# Fitting an antibody to the helix and sheet of a Salvia protein

The surface this antibody Fv covered ran from a helix, across several strands and into the neighboring loops of Protein PYRICULARIA ORYZAE RESISTANCE 21-like, from Salvia subgen. Calosphace. It offered a mixture of charged, aromatic and aliphatic side chains. All structures and binding effects here were computed, and none was measured.

Target sequence: MATENLSIMTLNVDLQCPRCYNKLRKILCDIPQVRDRVYDMNKNQVMITVACCNPEKIRDKLCSKGRKVIKSIIM

Starting antibody: VH: QVQLQQSGAELVKPGASVKISCKASGYVFPMLSQNWVKQRPGKGLEWIGQIQRVLQQTNYNGKFKGKATLTADKSSSTAYMQFSSLTSEDSAVYFCAREDQGREGDKDYWGQGTTLTVSS VL: DIQMTQTTSSLSASLGDRVSISCRASQDTFLVYNWYQQKPDGTVKLLIHYAEKLPSGVPSRFSGSGFGTDYSLTITNLEQEDIATYFCQQEMLVLITFGAGTKLEIK

Co-folded model of the target and the binder:
């Protein structure tokens, strides 16, 4: 029985900035391991689920691609 | 293949409460969020809110705060929407829906709808 | 709130026609808007995701376009199965809203 390794990451992002939101959306769409996302406008956070055996590689990819948009990532 | 199965039609009196269920089958993504949408006869679609099952986090259309309550069962793929203090304005078809945001073909899943009739 | 306005409530066209359905947002959505199709039997599906992306299984005769606050859905080579109501929908943060819908009928 195969089970996906799912990790949760919280991205701190300025969700009041539409350009930042759209750039984040494009970054997340280009990473196939990102499966779901929940936006919290009040906390300026996006919670994502990541299907990957090594989620730290996905976090590092997000930091690199999202340097100008993602303020921090909580695992 | 993913299917969303909603509970059956409800006929209730004004002032009553009702709870509509939406169960996902054929799928094992426990973390997908679920949206709820209202459609009155002959009218358009109106978003009620969403719930993320793992986080138990909800977001509501302000129009439905205090009217609708969204919950989800962590142990099954079932989400619920409960209405209270029903009026004739609440008579509508209610849909649950969720997105699979896969890279090569975004896909959504909609339940069959649940008809709610509020009459005296 | 971002309001989505579809001023045309119904539209009639012939098989094989090219039609466009308009939607106007009360403010720029930065392409974070979608199109939905609701068939006469009530079934709903995503037709265009994020302004222009076609989900799997959606025919290429559907396309989305727009700039700023003015958006359109274009259907070419109209077929009988395209009889439906079409909704634009924005999902800018927390608050999802739909247009009132445009009902497409075939003469």
């Amino acid at each position: 029985m195969a089970t996906e390794n799912l990790s949760i990451m919280t991205l701190n992002v300025d969700l009041q900035c539409p350009r930042c939101y759209n750039k984040l959306r494009k970054i997340l769409c280009d990473i196939p391991q990102v499966r779901d996302r929940v936006y919290d406008m009040n906390k300026n956070q996006v919670m994502i689920t990541v299907a990957c055996c090594n989620p730290e590689k996905i976090r590092d990819k997000l930091c690199s691609k999202g340097r100008k948009v993602i303020k921090s990532i909580i695992m | 293949q993913v299917q969303l199965q909603q509970s059956g039609a409800e006929l209730v009196k004004p002032g009553a409460s009702v709870k509509i269920s939406c169960k996902a089958s054929g799928y094992v993504f426990p973390m997908l969020s679920q949206n709820w949408v209202k459609q009155r006869p002959g009218k358009g679609l109106e978003w009620i809110g969403q719930i993320q099952r793992v986080l138990q986090q909800t977001n509501y259309n302000g129009k439905f705060k205090g009217k609708a309550t969204l919950t989800a069962d962590k142990s099954s793929s079932t989400a619920y929407m409960q209405f209270s203090s029903l009026t004739s304005e609440d008579s509508a078809v209610y849909f649950c829906a969720r997105e699979d945001q896969g890279r090569e073909g975004d896909k959504d899943y909609w339940g069959q709808g649940t008809t709610l009739t509020v009459s005296s | 709130d971002i309001q989505m306005t579809q001023t045309t409530s119904s539209l009639s066209a012939s098989l094989g026609d090219r039609v466009s359905i308009s939607c106007r947002a009360s403010q720029d959505t930065f392409l974070v808007y979608n199109w939905y199709q609701q068939k006469p039997d009530g079934t709903v599906k995503l037709l265009i995701h994020y302004a222009e992306k076609l989900p799997s299984g959606v025919p290429s005769r559907f396309s989305g376009s727009g700039f700023g606050t003015d958006y359109s859905l274009t259907i070419t080579n109209l077929e009988q199965e395209d009889i439906a109501t079409y909704f634009c929908q924005q999902e800018m943060l927390v608050l999802i809203t739909f247009g009132a819908g445009t009902k497409l009928e075939i003469k």

Residues are numbered sequentially along each chain, not by an antibody scheme. Each trial mutated the best design so far, called the template.

## Trial 1

The heavy-chain Gln52→Leu/Gln101→Glu variant's affinity was estimated to be lower than the starting antibody's. The mutations made CDR-H2 greasier and put a negative charge in CDR-H3. Neither antibody could be placed reliably on the target, so no contacts explained the difference. The starting design remained the template.

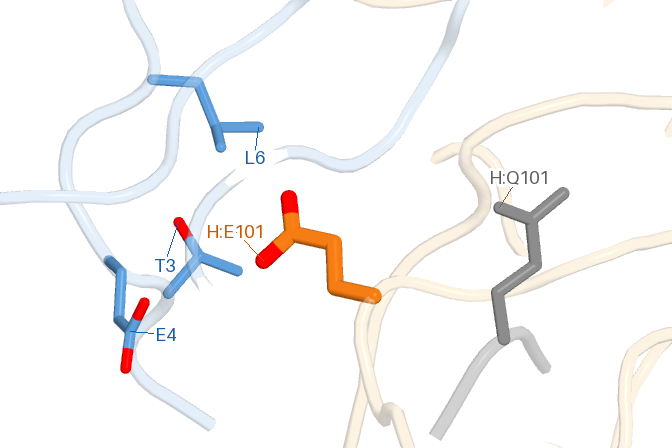
Heavy-chain Gln101→Glu with target Thr3, Glu4 and Leu6, showing the old side chain in gray, the new one in orange and the target's residues in blue. These views use one predicted model apiece and draw its polar contacts as dashes; the text goes by what most predictions agree on, which may be fewer bonds.

## Trial 2

With light-chain Val32→Glu/Val94→His, predicted affinity improved, and a defined binding mode emerged. In CDR-L1, Glu32 hydrogen-bonded to target Tyr21 and lay against Tyr21 and Arg25 on the helix. In CDR-L3, His94 hydrogen-bonded to the backbone of target Arg37 and rested against Arg37 and Tyr39.

Valine's side chain cannot hydrogen-bond, so the polar replacements plausibly suited this tyrosine- and arginine-rich surface better. Both were carried forward, their separate contributions unknown.

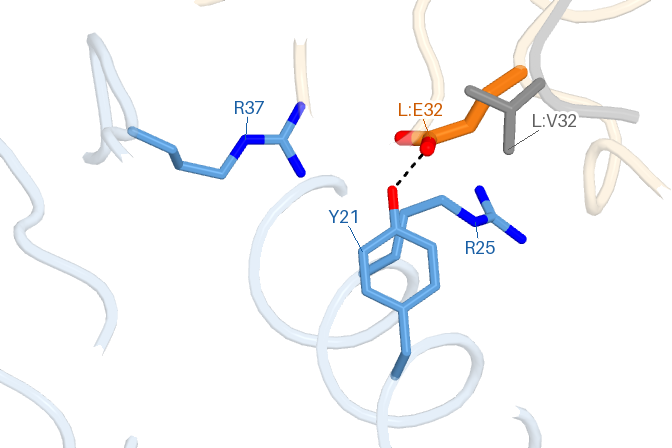
Light-chain Val32→Glu with target Tyr21, Arg25 and Arg37.

## Trial 3

Heavy-chain Gly26→Asn/light-chain His94→Phe was predicted to be unfavorable for binding, and the pose became uncertain. Phenylalanine kept a ring at light-chain 94 but lacked the nitrogens that let histidine bond to the target's Arg37 backbone. That may have mattered, although replacing Gly26, which had no stable target contact, could also have strained CDR-H1. The template stayed.

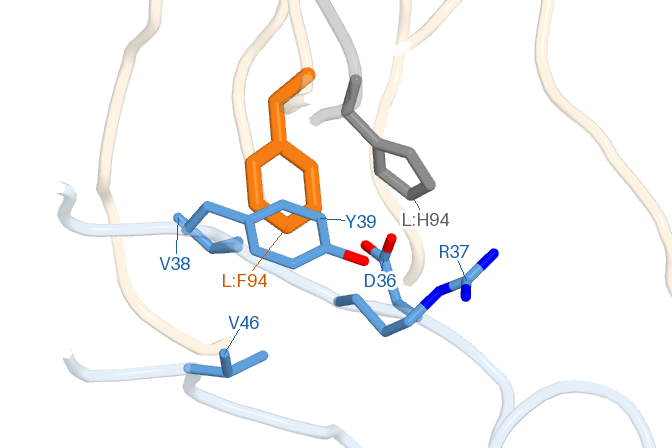
Light-chain His94→Phe with target Asp36, Arg37, Val38 and Tyr39.

## Trial 4

Heavy-chain Ser33→Arg/light-chain Leu93→Val sharply reduced modelled target engagement and left no reliable pose. Ser33 in CDR-H1 had hydrogen-bonded to target Asp36 through both side chain and backbone. Arginine complements aspartate in charge but may have been too long here. Valine, meanwhile, shortened a side chain that had reached target Tyr21, Tyr39 and Met41. Neither was kept.

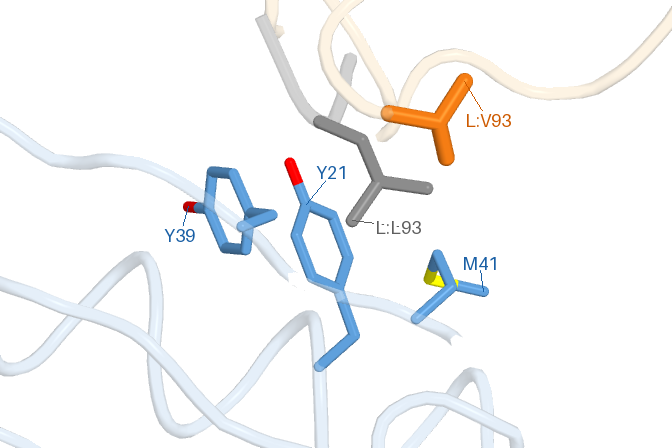
Light-chain Leu93→Val with target Tyr21, Tyr39 and Met41.

## Trial 5

Heavy-chain Val28→Asp/Gln101→Pro with light-chain Phe30→Asp was predicted to strongly disfavor complex formation, and was dropped. Phe30 in CDR-L1 had covered target Pro18, Tyr21 and Asn22, a patch that a small, charged aspartate would probably cover poorly. Val28 had made no lasting contact and Gln101 only grazed target Arg37, though proline could have reshaped CDR-H3. The variant had no dependable pose to settle the cause.

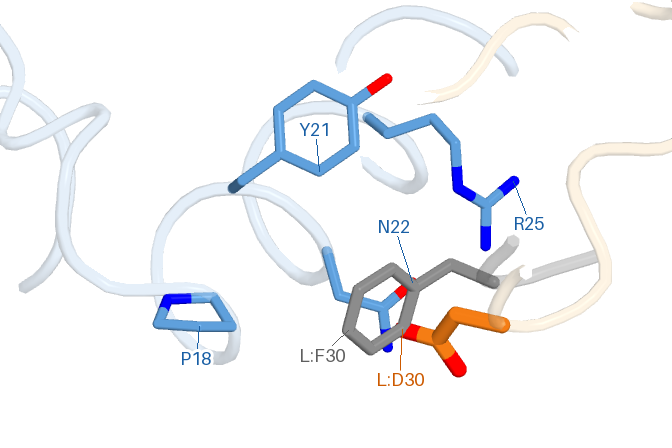
Light-chain Phe30→Asp with target Pro18, Tyr21, Asn22 and Arg25.

## Trial 6

For heavy-chain Asp100→Tyr with light-chain Phe30→Leu/Tyr50→Gly, estimated affinity was lower than the template's, and the placement was unclear. Tyrosine could not replace Asp100's salt bridge to target Arg35, and glycine removed the CDR-L2 side chain that had hydrogen-bonded to target Arg37. Leucine kept light-chain 30 hydrophobic but gave up its flat ring. Any of these could have contributed, and none was retained.

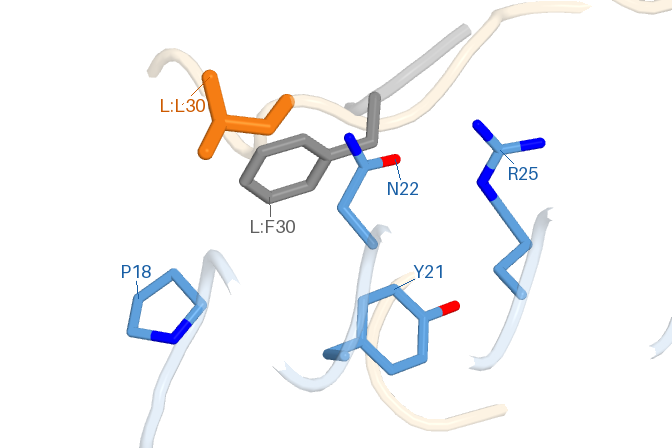
Light-chain Phe30→Leu with target Pro18, Tyr21, Asn22 and Arg25.

## Trial 7

After heavy-chain Asp100→Tyr/light-chain His94→Asp, predicted affinity worsened greatly, with no convincing pose. The acid that paired with target Arg35 was again missing. Aspartate at light-chain 94 might seem a match for nearby target Arg37, but histidine had bonded to that residue's backbone and leaned on Tyr39. A short carboxylate probably could not do the same. The template was unchanged.

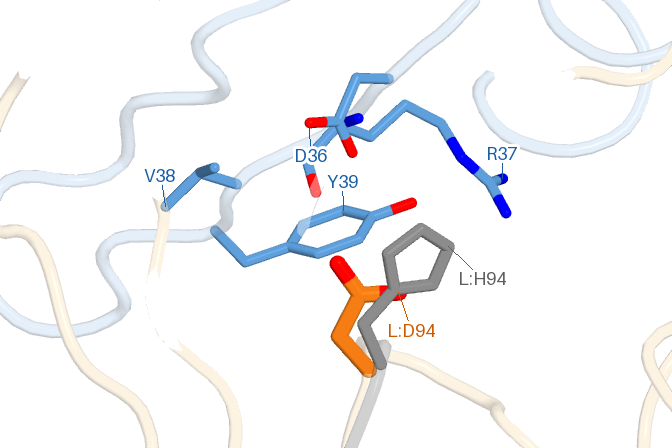
Light-chain His94→Asp with target Asp36, Arg37, Val38 and Tyr39.

## Trial 8

The computed effect of heavy-chain Met31→Tyr/Ser33→Leu with light-chain Glu32→Tyr was highly unfavorable for binding. Met31 had nestled against target Leu6, Ile8 and Thr49, where tyrosine would bring a rigid ring and a polar tip. Leucine removed the Ser33 hydroxyl that bonded to target Asp36, and Glu32→Tyr took away the negative charge beside target Arg25. The variant could not be positioned with confidence and was set aside.

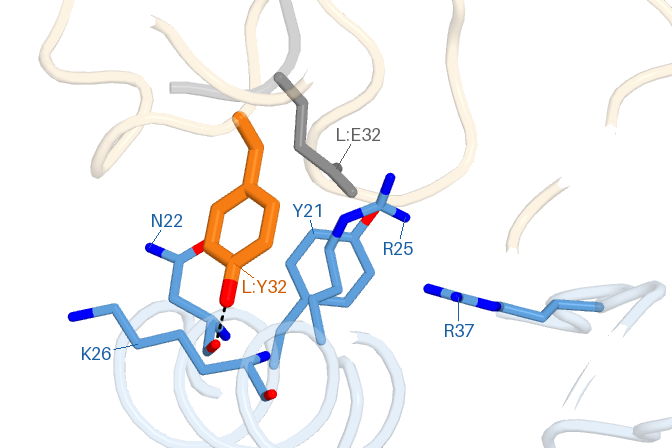
Light-chain Glu32→Tyr with target Tyr21, Asn22, Arg25, Lys26 and Arg37.

## Trial 9

Modelled engagement fell steeply with heavy-chain Leu32→Pro/Arg103→Phe and light-chain Met92→Gln. Leu32 had rested against target Asp36, and proline may have distorted CDR-H1 right beside the hydrogen-bonding Ser33. Glutamine made light-chain 92 more polar where methionine had touched target Tyr21, while Arg103 had only brushed target Pro32. No clear pose remained, and the template stood.

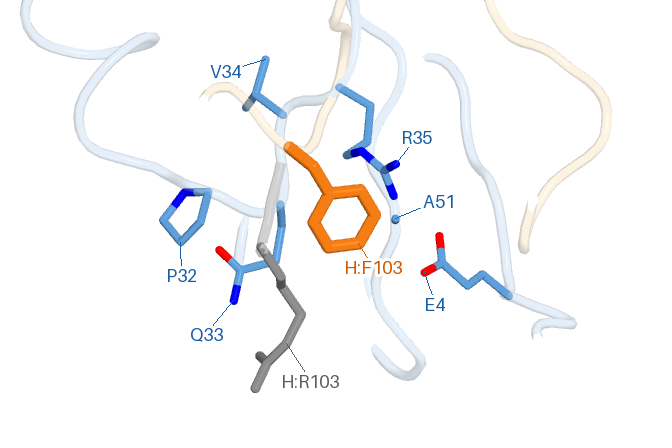
Heavy-chain Arg103→Phe with target Glu4, Pro32, Gln33, Val34, Arg35 and Ala51.

## Trial 10

Heavy-chain Met31→Phe/Gln52→Leu with light-chain Met92→Tyr likely favored complex formation, according to the prediction, and became the template. Phe31 kept methionine's contacts with target Leu6 and Ile8, added Ser7, and made a backbone hydrogen bond to Thr49. Leu52 touched target Val38, as glutamine had, and also reached Ile8. Tyr92 stayed against target Tyr21.

Elsewhere, heavy-chain Val54 met target Ile8, and heavy-chain Gln101 formed a backbone-to-backbone hydrogen bond with target Arg35. Light-chain Phe30 and His94 lost their packing against target Pro18 and Arg37, respectively. Better nonpolar coverage of the strands is a reasonable explanation, but no mutation was isolated. Gln52→Leu had also been in the weaker variant of trial 1, with a different partner and template.

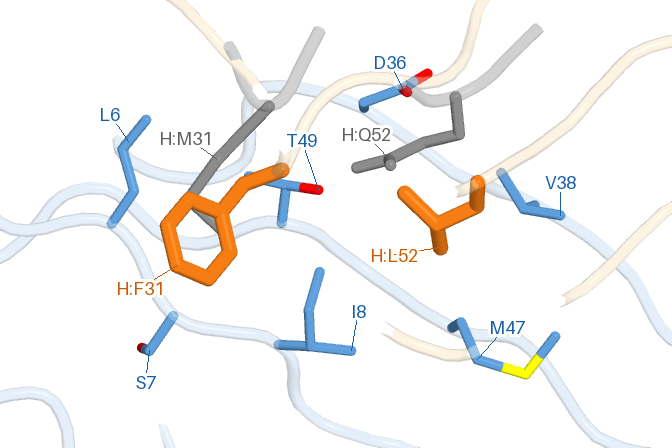
Heavy-chain Met31→Phe/Gln52→Leu with target Leu6, Ser7, Ile8, Asp36, Val38, Met47 and Thr49.

## Trial 11

The heavy-chain Val54→Tyr/Gln101→Glu variant's affinity was estimated to be far below the template's. Valine had touched target Ile8, whereas tyrosine lay against Leu6, Arg35, Asp36 and Thr49 and hydrogen-bonded to Arg35 and Asp36.

Those contacts came with a shifted pose. Heavy-chain Phe31 left target Leu6, Ser7 and Ile8, and Glu101 merely skimmed Arg35 despite its complementary charge, losing glutamine's backbone bond. The new interactions apparently did not repay the old, and both mutations were discarded.

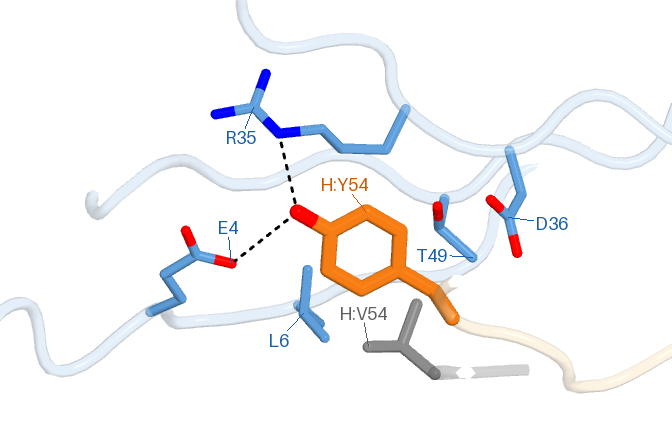
Heavy-chain Val54→Tyr with target Glu4, Leu6, Arg35, Asp36 and Thr49.

## Trial 12

With heavy-chain Val28→Ser/Leu32→Phe and light-chain Glu91→Asp, predicted affinity dropped substantially. Heavy-chain 28 and light-chain 91 had no consistent target contact before or after. Leu32 had fitted against target Asp36 and Thr49, but the bulkier phenylalanine only grazed Arg35 and Asp36.

The antibody shifted, and heavy-chain Phe31 lost target Ser7, Ile8 and its bond to Thr49. A poor fit at heavy-chain 32 may have unsettled its neighbor. The template was retained.

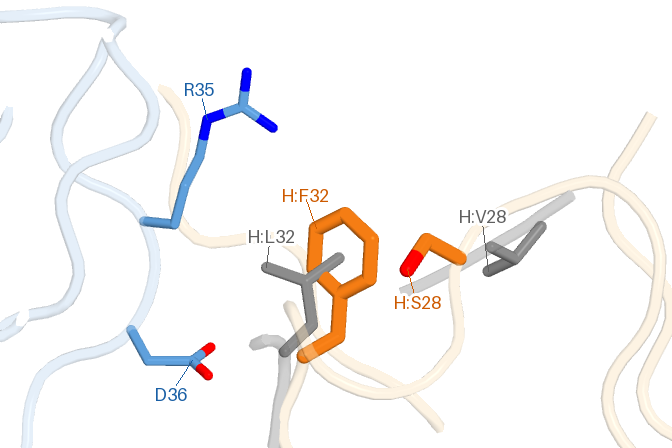
Heavy-chain Leu32→Phe/Val28→Ser with target Arg35 and Asp36.

## Trial 13

Heavy-chain Phe29→His/Gln50→Val with light-chain Glu32→Asp was computed to be very unfavorable for binding, and was not kept. In this template, Glu32 both hydrogen-bonded to target Tyr21 and formed a salt bridge with Arg37. Aspartate, one carbon shorter, made neither interaction and only brushed target Asn22, Arg25 and Lys26, suggesting that reach mattered along with charge.

Both heavy-chain positions also lost their faint contacts, and the pose moved, pulling heavy-chain Phe31 off its patch on the strands.

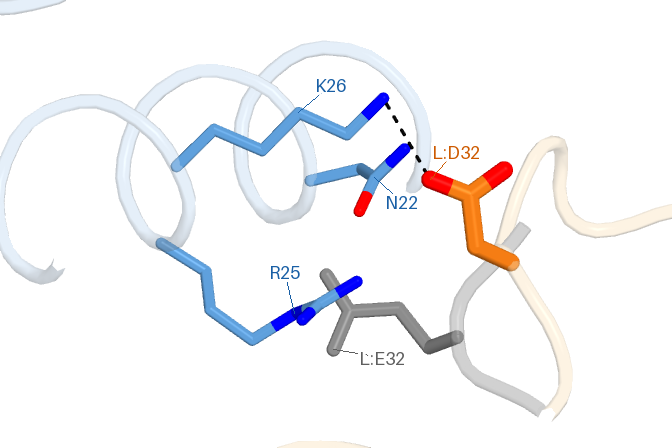
Light-chain Glu32→Asp with target Asn22, Arg25 and Lys26.

## Trial 14

Heavy-chain Phe29→Glu/Leu32→Ile left modelled engagement much reduced and the pose unresolved. Phe29 had lightly touched target Glu4 and Leu6, so glutamate risked charge repulsion and may have removed support for CDR-H1 itself. Isoleucine branches closer to the backbone than leucine and perhaps fitted less well against target Asp36 and Thr49. Neither mutation went forward.

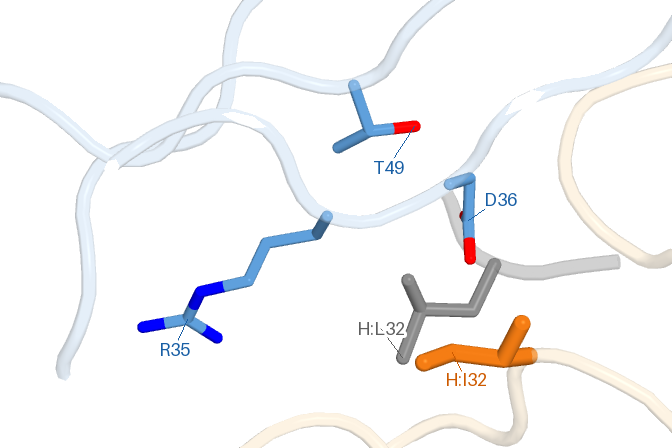
Heavy-chain Leu32→Ile with target Arg35, Asp36 and Thr49.

## Trial 15

Light-chain Glu91→Asp/Tyr92→Val/Leu93→Tyr was predicted to favor complex formation and became the template. Leu93 had touched target Tyr21, Tyr39 and Met41. Tyrosine gave up Tyr39 but kept the others, reached Leu15 and hydrogen-bonded to its backbone, while its own backbone bonded to Tyr21. A long ring with a hydroxyl tip seemed well suited to that mix of nonpolar surface and exposed backbone.

The smaller Val92 still met target Tyr21, and Asp91 now grazed it. Light-chain Phe30 gained contact with that tyrosine too, as did heavy-chain Tyr27 with target Leu6. The credit belonged to the CDR-L3 mutations as a set.

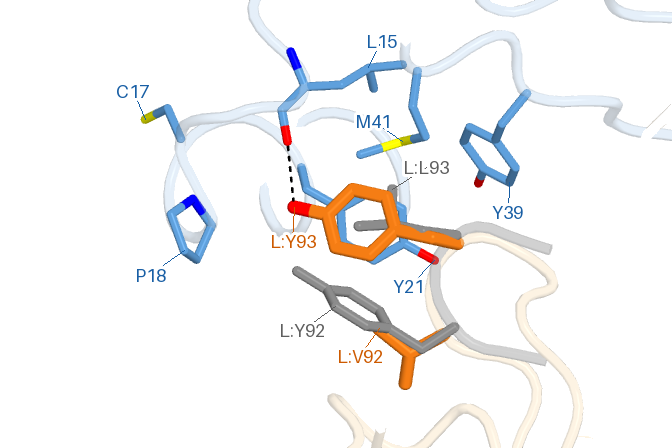
Light-chain Leu93→Tyr/Tyr92→Val with target Leu15, Cys17, Pro18, Tyr21, Tyr39 and Met41.

## Trial 16

Estimated affinity for heavy-chain Ser33→Ala with light-chain Tyr33→Leu/Tyr93→Ser was much lower than the template's, and no trustworthy pose emerged. Serine at light-chain 93 kept a hydroxyl but was probably too short to reach target Leu15 or cover Met41. Alanine removed the heavy-chain hydroxyl that bonded to target Asp36. Light-chain Tyr33 had no regular target contact, so any effect there was likely indirect. All were rejected.

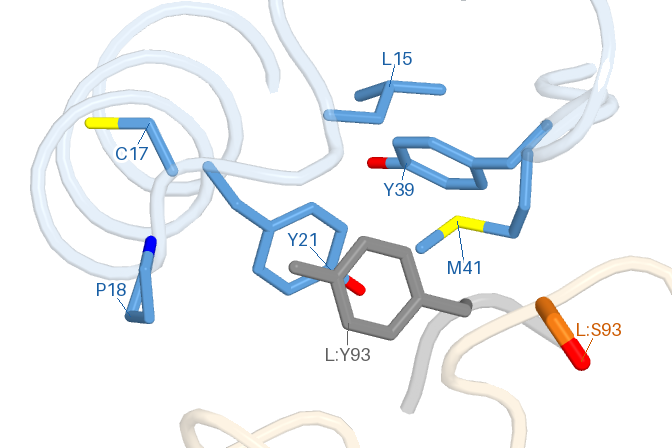
Light-chain Tyr93→Ser with target Leu15, Cys17, Pro18, Tyr21, Tyr39 and Met41.

## Trial 17

With heavy-chain Tyr27→Leu/Ser33→Pro/Arg103→Gly, predicted affinity worsened markedly, and the binding mode was uncertain. Tyr27 had lain against target Glu4 and Leu6 and hydrogen-bonded to the Glu4 backbone, which leucine's side chain cannot do. Proline lacked both serine's hydroxyl and its backbone NH, probably undoing the hold on target Asp36. Arg103 had made only glancing contacts. The template held.

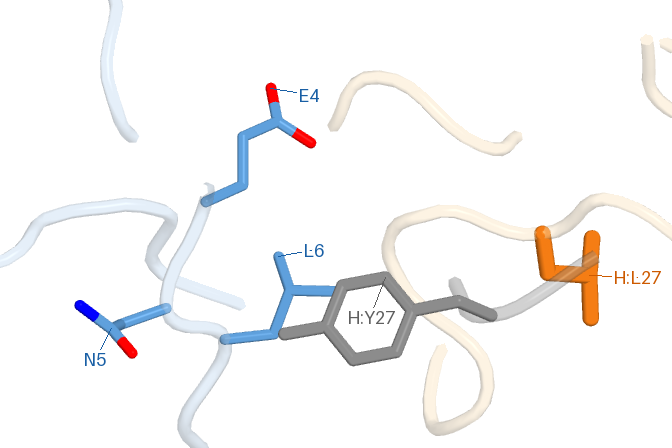
Heavy-chain Tyr27→Leu with target Glu4, Asn5 and Leu6.

## What this target wants

The best design came from trial 15, with a confidently modelled interface and far better predicted binding than the start. It carried heavy-chain Met31→Phe/Gln52→Leu and light-chain Val32→Glu/Glu91→Asp/Met92→Val/Leu93→Tyr/Val94→His.

Final sequence: VH: QVQLQQSGAELVKPGASVKISCKASGYVFPFLSQNWVKQRPGKGLEWIGQILRVLQQTNYNGKFKGKATLTADKSSSTAYMQFSSLTSEDSAVYFCAREDQGREGDKDYWGQGTTLTVSS VL: DIQMTQTTSSLSASLGDRVSISCRASQDTFLEYNWYQQKPDGTVKLLIHYAEKLPSGVPSRFSGSGFGTDYSLTITNLEQEDIATYFCQQDVYHLITFGAGTKLEIK

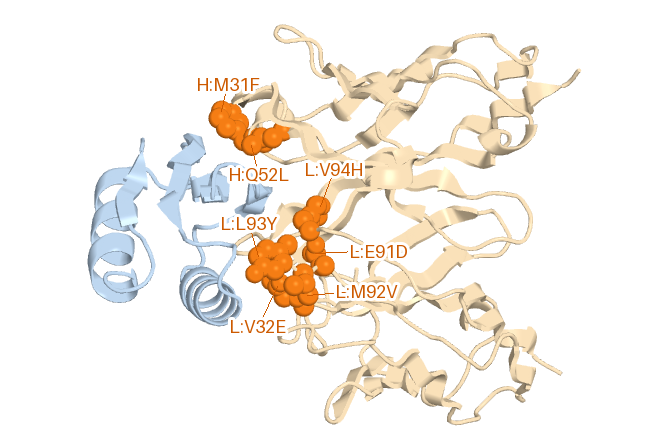
The whole final complex, with the target in pale blue, the antibody in pale orange and side chains that differ from the start as orange spheres.

On the strands, the predictions favored nonpolar heavy-chain residues, with Phe31, Leu52, Val54 and Leu55 covering target Leu6, Ile8, Val38 and Met47, and Tyr27 reaching Glu4. Beside these, they favored a small hydroxyl at heavy-chain 33 for target Asp36, and an acid at heavy-chain 100 for Arg35, whose backbone paired with heavy-chain Gln101.

Around target Tyr21, they favored light-chain rings, Phe30 and Tyr93, while light-chain 92 accommodated methionine, tyrosine or valine. Light-chain Glu32 had the length and charge to link target Tyr21 and Arg37, Tyr50 also bonded to Arg37, and His94 supplied a polar ring against Tyr39.

Since mutations always came in groups, the warnings are inferences. The predictions argued against replacing heavy-chain Leu32 or Ser33, removing the acids that face the target's arginines, shortening light-chain 32 or 93, and gaining new contacts at the cost of pulling heavy-chain Phe31 off the strands.